# Shaping a nanobody against a Thermus protein

The target is a putative sensory transduction regulator from Thermus, possibly a single domain of it.

Target sequence: MTETWIQPLTREHVREILEGLDLKVLTDPDGDPMVILADERVKALAFAAFAVSPGQVLSYIAQVQGAPDWPEEEALRRVNAWNAERRWPRAFLRKGRIHLDYHWDLEEGIHPALLRSLLFNALAGTVHFLLWLEGLEA

Starting nanobody: QVQLVESGGGLVQAGGSLRLSCAASGSTSGIFLMGWYRQAPGKQRDFLAVISDSGDTFYADSVKGRFTISRDNAKNTAYLQMNSLKVEDTAVYYCAAFEIKPYPDEYWGQGTQVTVSS

Folding the sequences together gives this model.
């Protein structure tokens, strides 16, 4: 059985995958799916959303909540250390809040298996970041 | 701009209850999540709960079962019902509101003091 190539990507494709991962999927005002990522071992959590732009860019954007209140210099050092050692997601400080993101240009479509992998990698990478931030994972 | 005003804080004995309110005003059409945080003296600000504009909720483990977040979209107001209060719940409680896209802005209230006496 061959799965059908996805072109164009829709929010529903993303939502269906997220729901298949036993995540509570919220819908933002624009219709984009989002999830809250947490792990009981750490206080930090992430508000994470997937958006599909008109140009078929799939964007993953997460905002980290509950991280330690580091001075700006310390927060920048930590996000830089993550980025220097990891392929995804990208970490950065914006307006005093740590964010993660990861973006894919899908103008030419995507195989469903790859889409599932991209979504999983973004989510798993975010949970890894939360654990790493509090010293529970290398 | 979005302005958030908390109310309902005060003194309460351990085991008691309080209900906090957070009224949002200004350019509120972009607000998706409303939530509550707290900060005890000398501690970092802790996440407690959020609620979406459709009523979906998420709670920190430390307050599950004791605190309930709710929201009245017609009034642009979020509420935090706090039951079975403990001395450890003493803190300044802050309301927050979040726009999500493309990179979220966040708005904060000035805070309301909650003091739980033994």
């Amino acid at each position: 059985m061959t799965e059908t190539w996805i072109q164009p990507l829709t929010r529903e494709h993303v939502r269906e995958i997220l729901e298949g991962l036993d995540l509570k999927v919220l819908t933002d005002p624009d219709g984009d799916p989002m999830v809250i990522l947490a792990d009981e071992r750490v206080k930090a959590l992430a508000f994470a959303a997937f958006a599909v732009s008109p140009g078929q860019v799939l964007s993953y954007i997460a905002q980290v909540q509950g991280a330690p209140d580091w001075p700006e210099e310390e927060a920048l050092r930590r996000v830089n250390a993550w980025n220097a050692e990891r392929r995804w997601p990208r970490a950065f400080l914006r307006k005093g809040r740590i964010h993660l993101d990861y973006h894919w240009d899908l103008e030419e479509g995507i195989h469903p298996a790859l889409l599932r992998s991209l979504l999983f990698n973004a989510l798993a990478g975010t949970v890894h970041f939360l654990l790493w931030l509090e010293g529970l994972e290398a | 701009q979005v302005q958030l005003v908390e109310s309902g804080g005060g003194l309460v004995q351990a085991g008691g209850s309080l209900r906090l309110s957070c009224a949002a005003s200004g350019s509120t059409s972009g607000i998706f999540l409303m939530g509550w945080y707290r900060q005890a003296p000398g501690k970092q600000r802790d996440f407690l709960a959020v609620i979406s504009d459709s009523g979906d909720t998420f709670y920190a483990d430390s307050v599950k079962g004791r605190f309930t977040i709710s929201r009245d979209n017609a009034k642009n107001t979020a509420y935090l019902q706090m039951n079975s209060l403990k001395v450890e719940d003493t803190a300044v409680y802050y309301c927050a509101a979040f726009e999500i896209k493309p990179y979220p802005d966040e708005y904060w209230g000035q805070g309301t003091q909650v003091t739980v006496s033994s």

Residues are numbered sequentially along each chain, not by an antibody scheme. All structures and effects described here come from computation rather than experiment.

The site lies mostly on strands, where the target's hydrophobic L26, M34, I36, L45 and F47 accompany polar Q63 and Q65. It also includes an acidic group, D28, D30 and D32, and a basic one, R94, K95 and R97. The nanobody meets it with its three binding loops, CDR1 to CDR3, and part of its framework.

## The middle of CDR3

Should P102Q be adopted, the target is predicted to be held more tightly. The binder's proline only grazes target I61, whereas glutamine rests against it, perhaps because it reaches farther. The edit is kept.

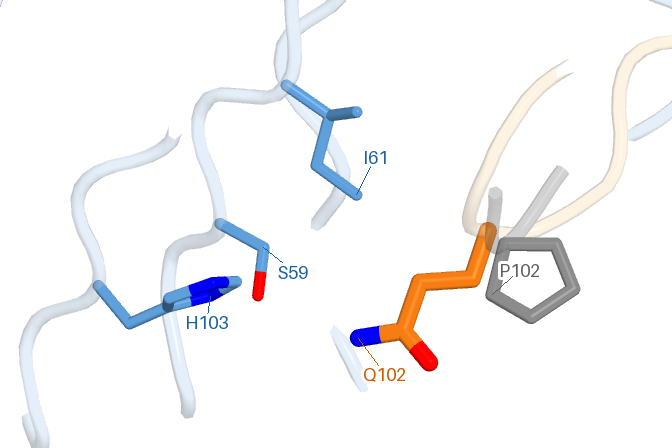
P102Q beside target S59, I61 and H103, with the old side chain gray, the new one orange and target residues blue. The close-ups each come from a single predicted structure, whose polar contacts are dashed; some don't hold up in repeat predictions, and the text doesn't count them.

If we introduce Y103N, we can expect tighter binding. The tyrosine lies against target I61, F92, R94 and D101 and hydrogen-bonds to D101 and H103, while asparagine merely brushes K95. These local losses do not explain the gain, but the pose also shifts: binder D56 now hydrogen-bonds to the backbone of target T27, and binder I100 meets target P29. The smaller residue may permit a better overall fit, and it is carried forward.

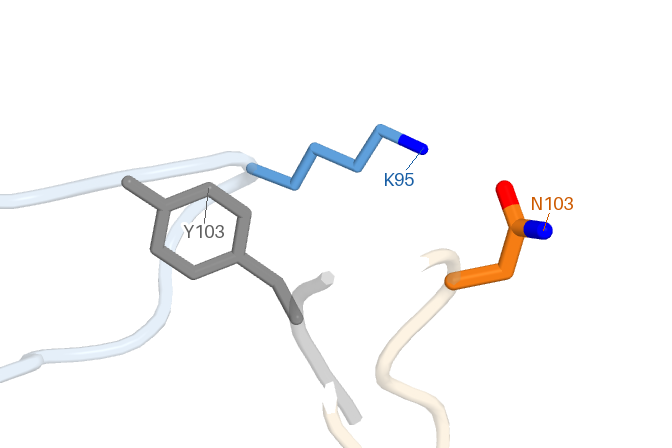
Y103N near target K95, with the old binder laid onto the new pose.

## The loops across the hydrophobic strands

With S52L, D56F and D105V together, the predicted interface is far worse than that of the best design so far. In CDR2, L52 and F56 both contact target L26, but phenylalanine cannot make the aspartate's hydrogen bond to target T27. In CDR3, valine gives up a salt bridge to target R97. The polar losses may outweigh the added packing, though no single edit can be blamed.

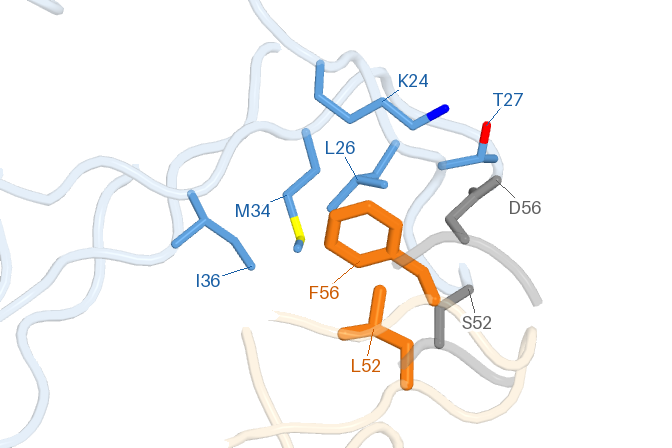
D56F and S52L among target K24, L26, T27, M34 and I36.

The modelled effect of L33P on binding is strongly detrimental. Either residue at this CDR1 position touches target F47, but the contacts around it rearrange, and binder D56 loses its bond to target T27. Proline's constrained backbone may distort the loop.

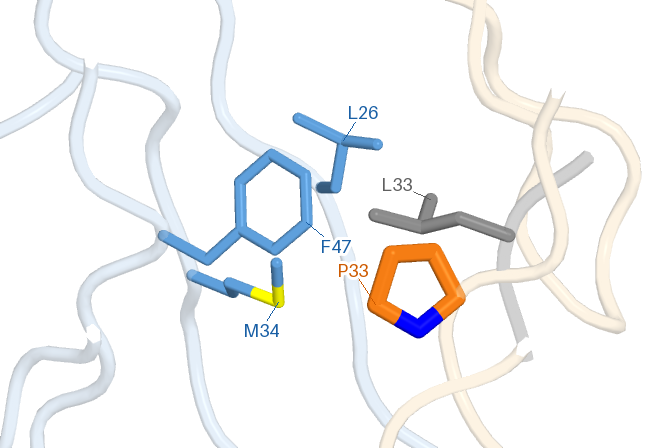
L33P with target L26, M34 and F47.

Should F32R, I100V and E106P be adopted, the target is expected to be held far more weakly. Beforehand, binder F32 covers target T27, D28, P29 and M34, binder I100 shares the last two, and binder E106 makes only glancing contact. The variant cannot be placed reliably, so loss of this hydrophobic cover is only a possible explanation.

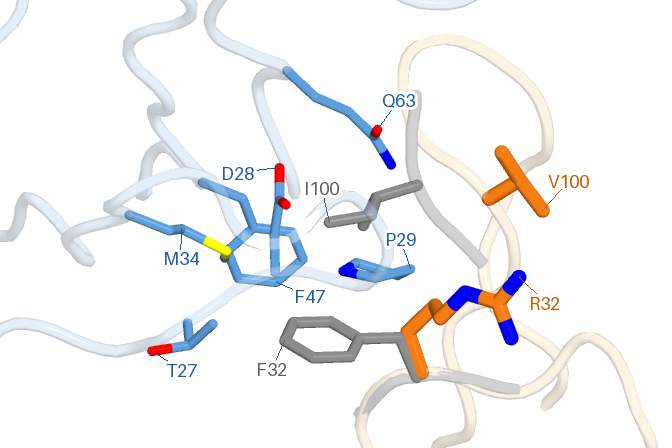
F32R and I100V, laid onto the earlier design's pose, with target T27, D28, P29, M34, F47 and Q63.

If we introduce S52P, the prediction is much looser binding. Serine only skims target L26, and proline makes no lasting contact. So small a loss explains little, but binder D56 again loses its hydrogen bond, which suggests a change in the shape of CDR2.

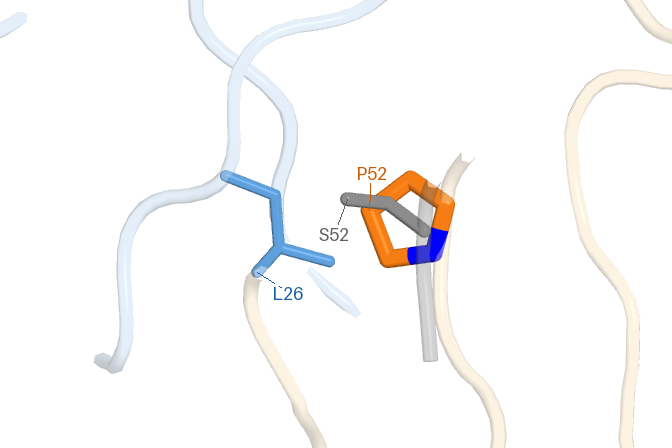
S52P beside target L26.

For S52N, N103R and P104R, the computed interface falls far below that of the best design so far. Binder N52 bonds to the backbone of target T27, R103 makes a backbone hydrogen bond with target R94, and R104 trades packing on R94 for contact with target H99 and a salt bridge to D101. Meanwhile, binder F32 and D56 lose their contacts with T27. Placing two arginines near the target's basic group may be costly, but the contacts do not settle the cause.

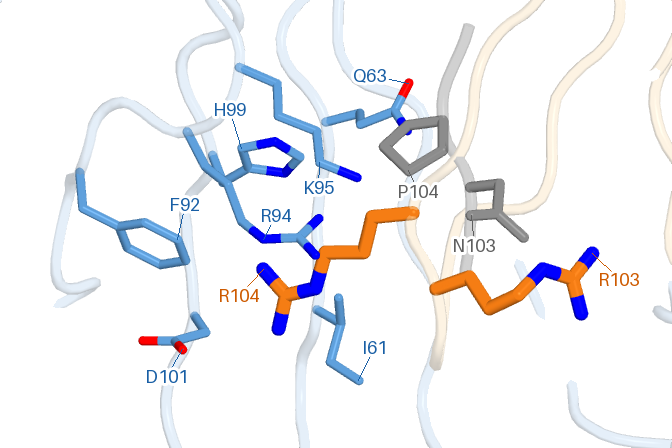
P104R and N103R with target I61, Q63, F92, R94, K95, H99 and D101.

The predicted effect of L33V, S52Y and D56F is severely detrimental. The original residues touch target F47 and L26 and supply the hydrogen bond to T27. No dependable pose emerges for the variant, so there are no new contacts to explain the result.

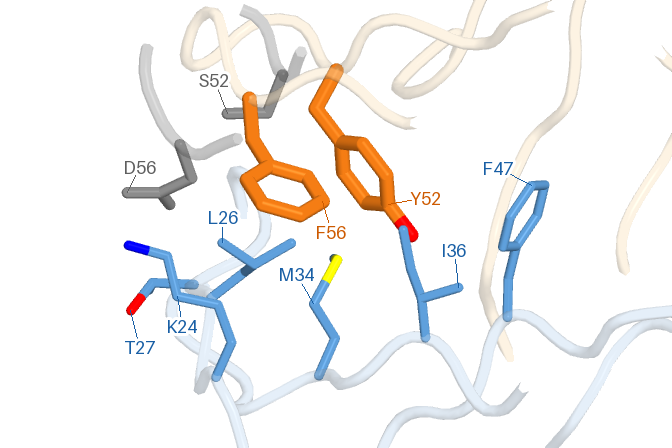
D56F and S52Y with target K24, L26, T27, M34, I36 and F47.

## CDR2 and the far side of CDR3

Should F58M be adopted, a far weaker hold on the target is predicted. Both side chains lie against target I36, so the contacts leave the drop unexplained. A flat, rigid ring may fit here better than a flexible chain.

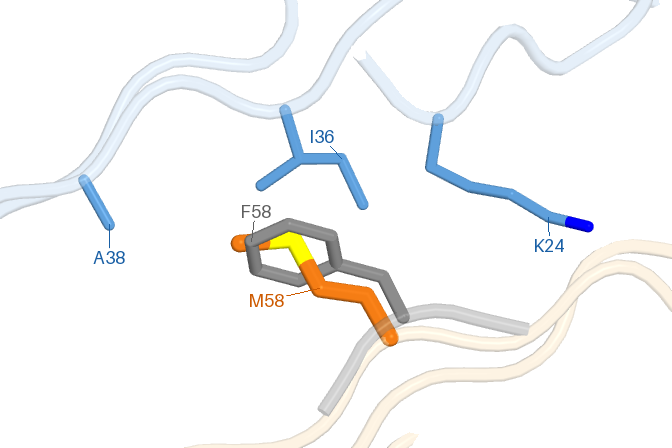
F58M with target K24, I36 and A38.

If we introduce F58W, we can expect looser binding. Tryptophan keeps target I36 and reaches K24 and A38, but binder I100 leaves target M34 and binder D105 loses its salt bridge to target R97. The penalty is smaller than for methionine, consistent with a preference for an aromatic ring of phenylalanine's size.

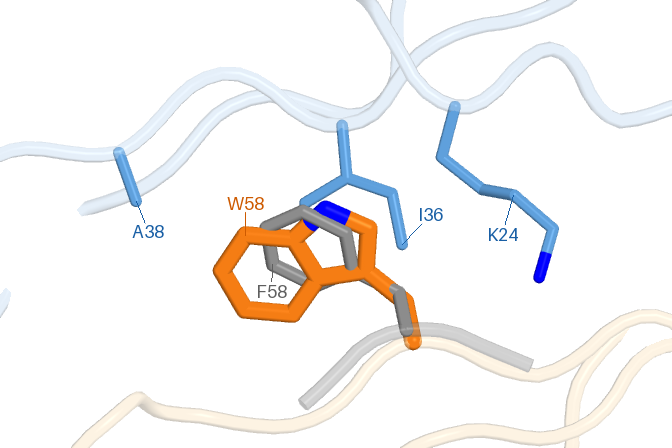
F58W with target K24, I36 and A38.

With D53T, S54R and P104D, the predicted interface is better than that of the best design so far. Position 53 makes no stable contact before or after, while R54 reaches target T27, which serine did not. D104 exchanges proline's packing on target R94 for packing and a hydrogen bond with H99, and its charge may suit the basic residues nearby, although binder D105 loses its bridge to target R97. All three edits are kept, and their separate contributions are unknown.

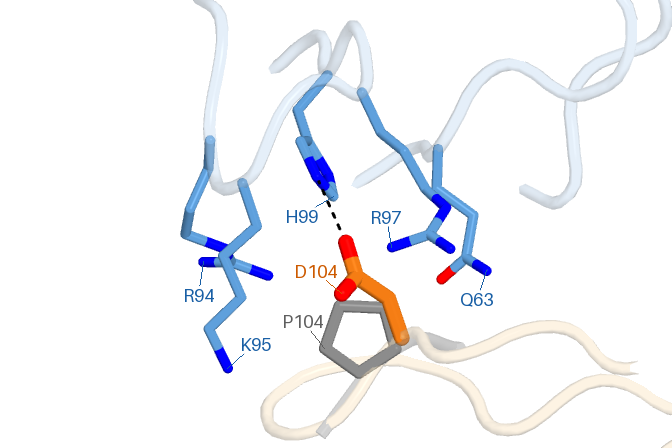
P104D with target Q63, R94, K95, R97 and H99.

## Packing around target P29, M34 and I36

The computed effect of I100L on binding is detrimental. In CDR3, isoleucine contacts target D28, P29, M34 and Q63, whereas leucine keeps only M34 and adds F47. Since the two are the same size, the position of the branch probably matters.

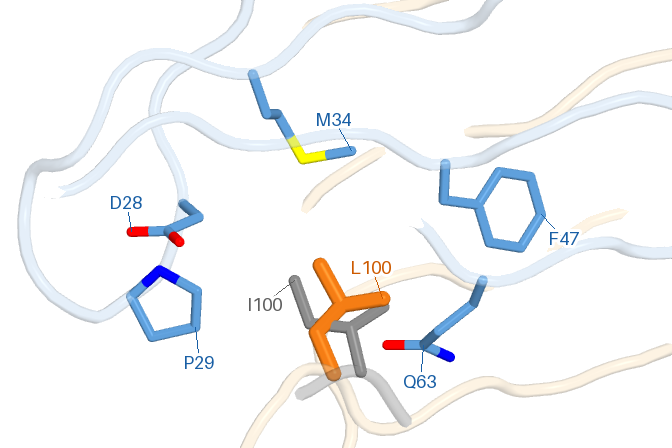
I100L with target D28, P29, M34, F47 and Q63.

Should R54L, F98L and I100L be adopted, the target is predicted to be held much more weakly. L54 still touches target T27, but L98 keeps target F47 without Q65, and L100 retains only M34. Binder Y37 also stops packing against Q65, and binder E99 loses its backbone bond to target Q63. The drop exceeds that of I100L alone, suggesting a further cost from one or both of the other edits.

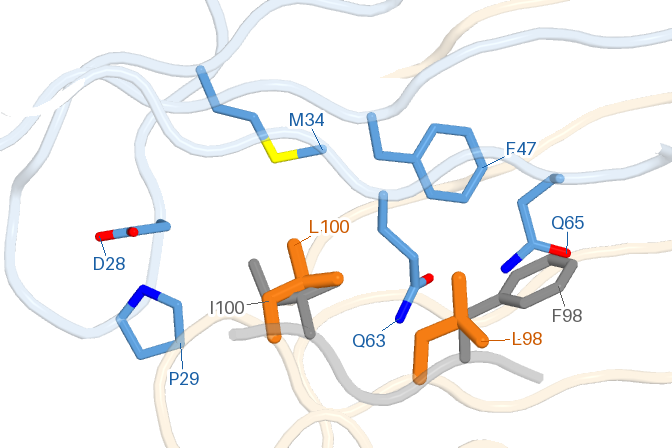
I100L and F98L with target D28, P29, M34, F47, Q63 and Q65.

If we introduce F32M, the modelled binding is far looser. Methionine touches target D28, P29 and M34 just as phenylalanine does, yet binder Y37 loses its hold on target Q65, and binder I100 leaves D28. The ring may help seat the rest of the nanobody.

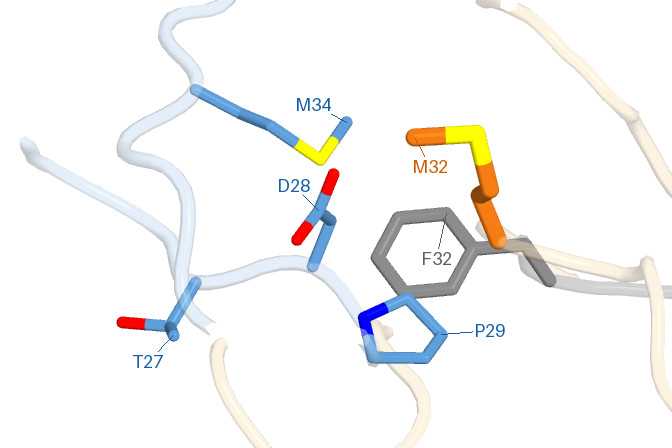
F32M with target T27, D28, P29 and M34.

For L33V, I100V and K101Q, the predicted interface is far poorer than that of the best design so far. Binder K101 forms salt bridges with target D28, D30 and D32 and backbone hydrogen bonds with Q63 and R94, while neutral glutamine makes only a hydrogen bond to D32. Both shorter valines scarcely reach the target. Lost charge pairing and lost packing may each contribute.

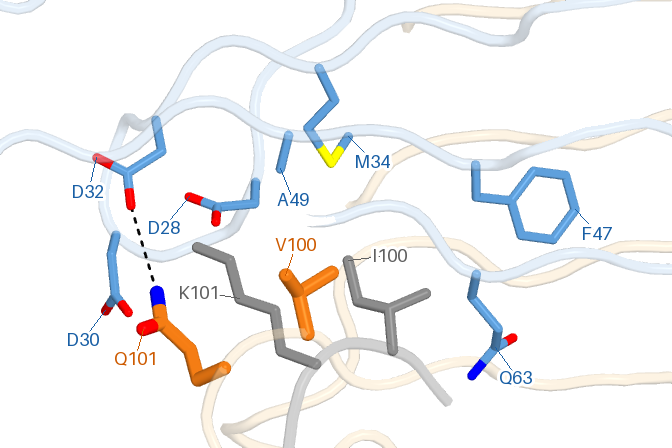
K101Q and I100V with target D28, D30, D32, M34, F47, A49 and Q63.

The expected effect of F58P on binding is strongly detrimental. Proline retains target I36 and adds K24 and L26, so lost contacts are not the explanation. As with methionine, the missing aromatic ring may be responsible, and proline may also strain the backbone.

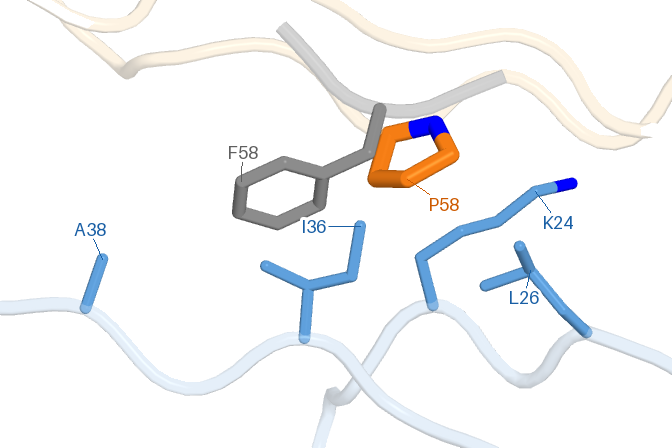
F58P with target K24, L26, I36 and A38.

## The whole interface

The best design overall carries D53T, S54R, P102Q, Y103N and P104D. It is predicted to bind far better than the starting nanobody, with a confidently modelled interface.

Final sequence: QVQLVESGGGLVQAGGSLRLSCAASGSTSGIFLMGWYRQAPGKQRDFLAVISTRGDTFYADSVKGRFTISRDNAKNTAYLQMNSLKVEDTAVYYCAAFEIKQNDDEYWGQGTQVTVSS

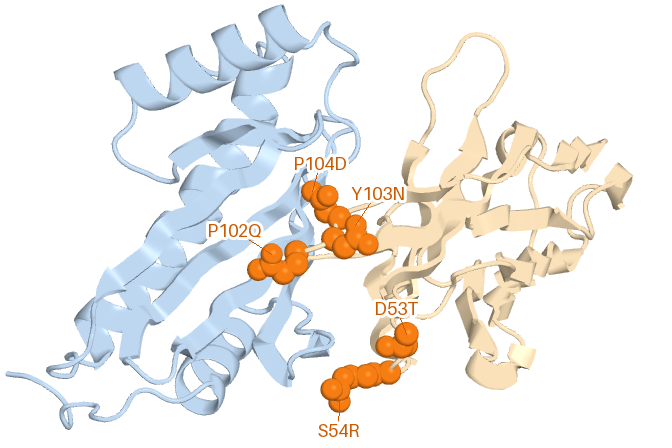
The final complex, with the target pale blue, the binder pale orange and side chains that differ from the start as orange spheres.

The predictions favor closely fitted hydrophobic side chains on the binder: phenylalanine at 32 and isoleucine at 100 over target P29 and M34, phenylalanine at 58 against I36, and leucine at 33 and phenylalanine at 98 against target F47. Single edits support the choices at 32, 33, 58 and 100 most directly.

Around this core, the favored design pairs binder K101 with the target's acidic group, D56 with the T27 backbone, D104 with H99 and E106 with R97, while framework Y37 and D46 engage target Q65 and K43. Glutamine is preferred to proline at binder position 102, and asparagine to tyrosine at 103. The predictions argue against proline at 33, 52 or 58, against reshaping the core side chains, and against combinations that remove D56 or K101. Extra contacts alone are a poor guide to predicted binding at this site.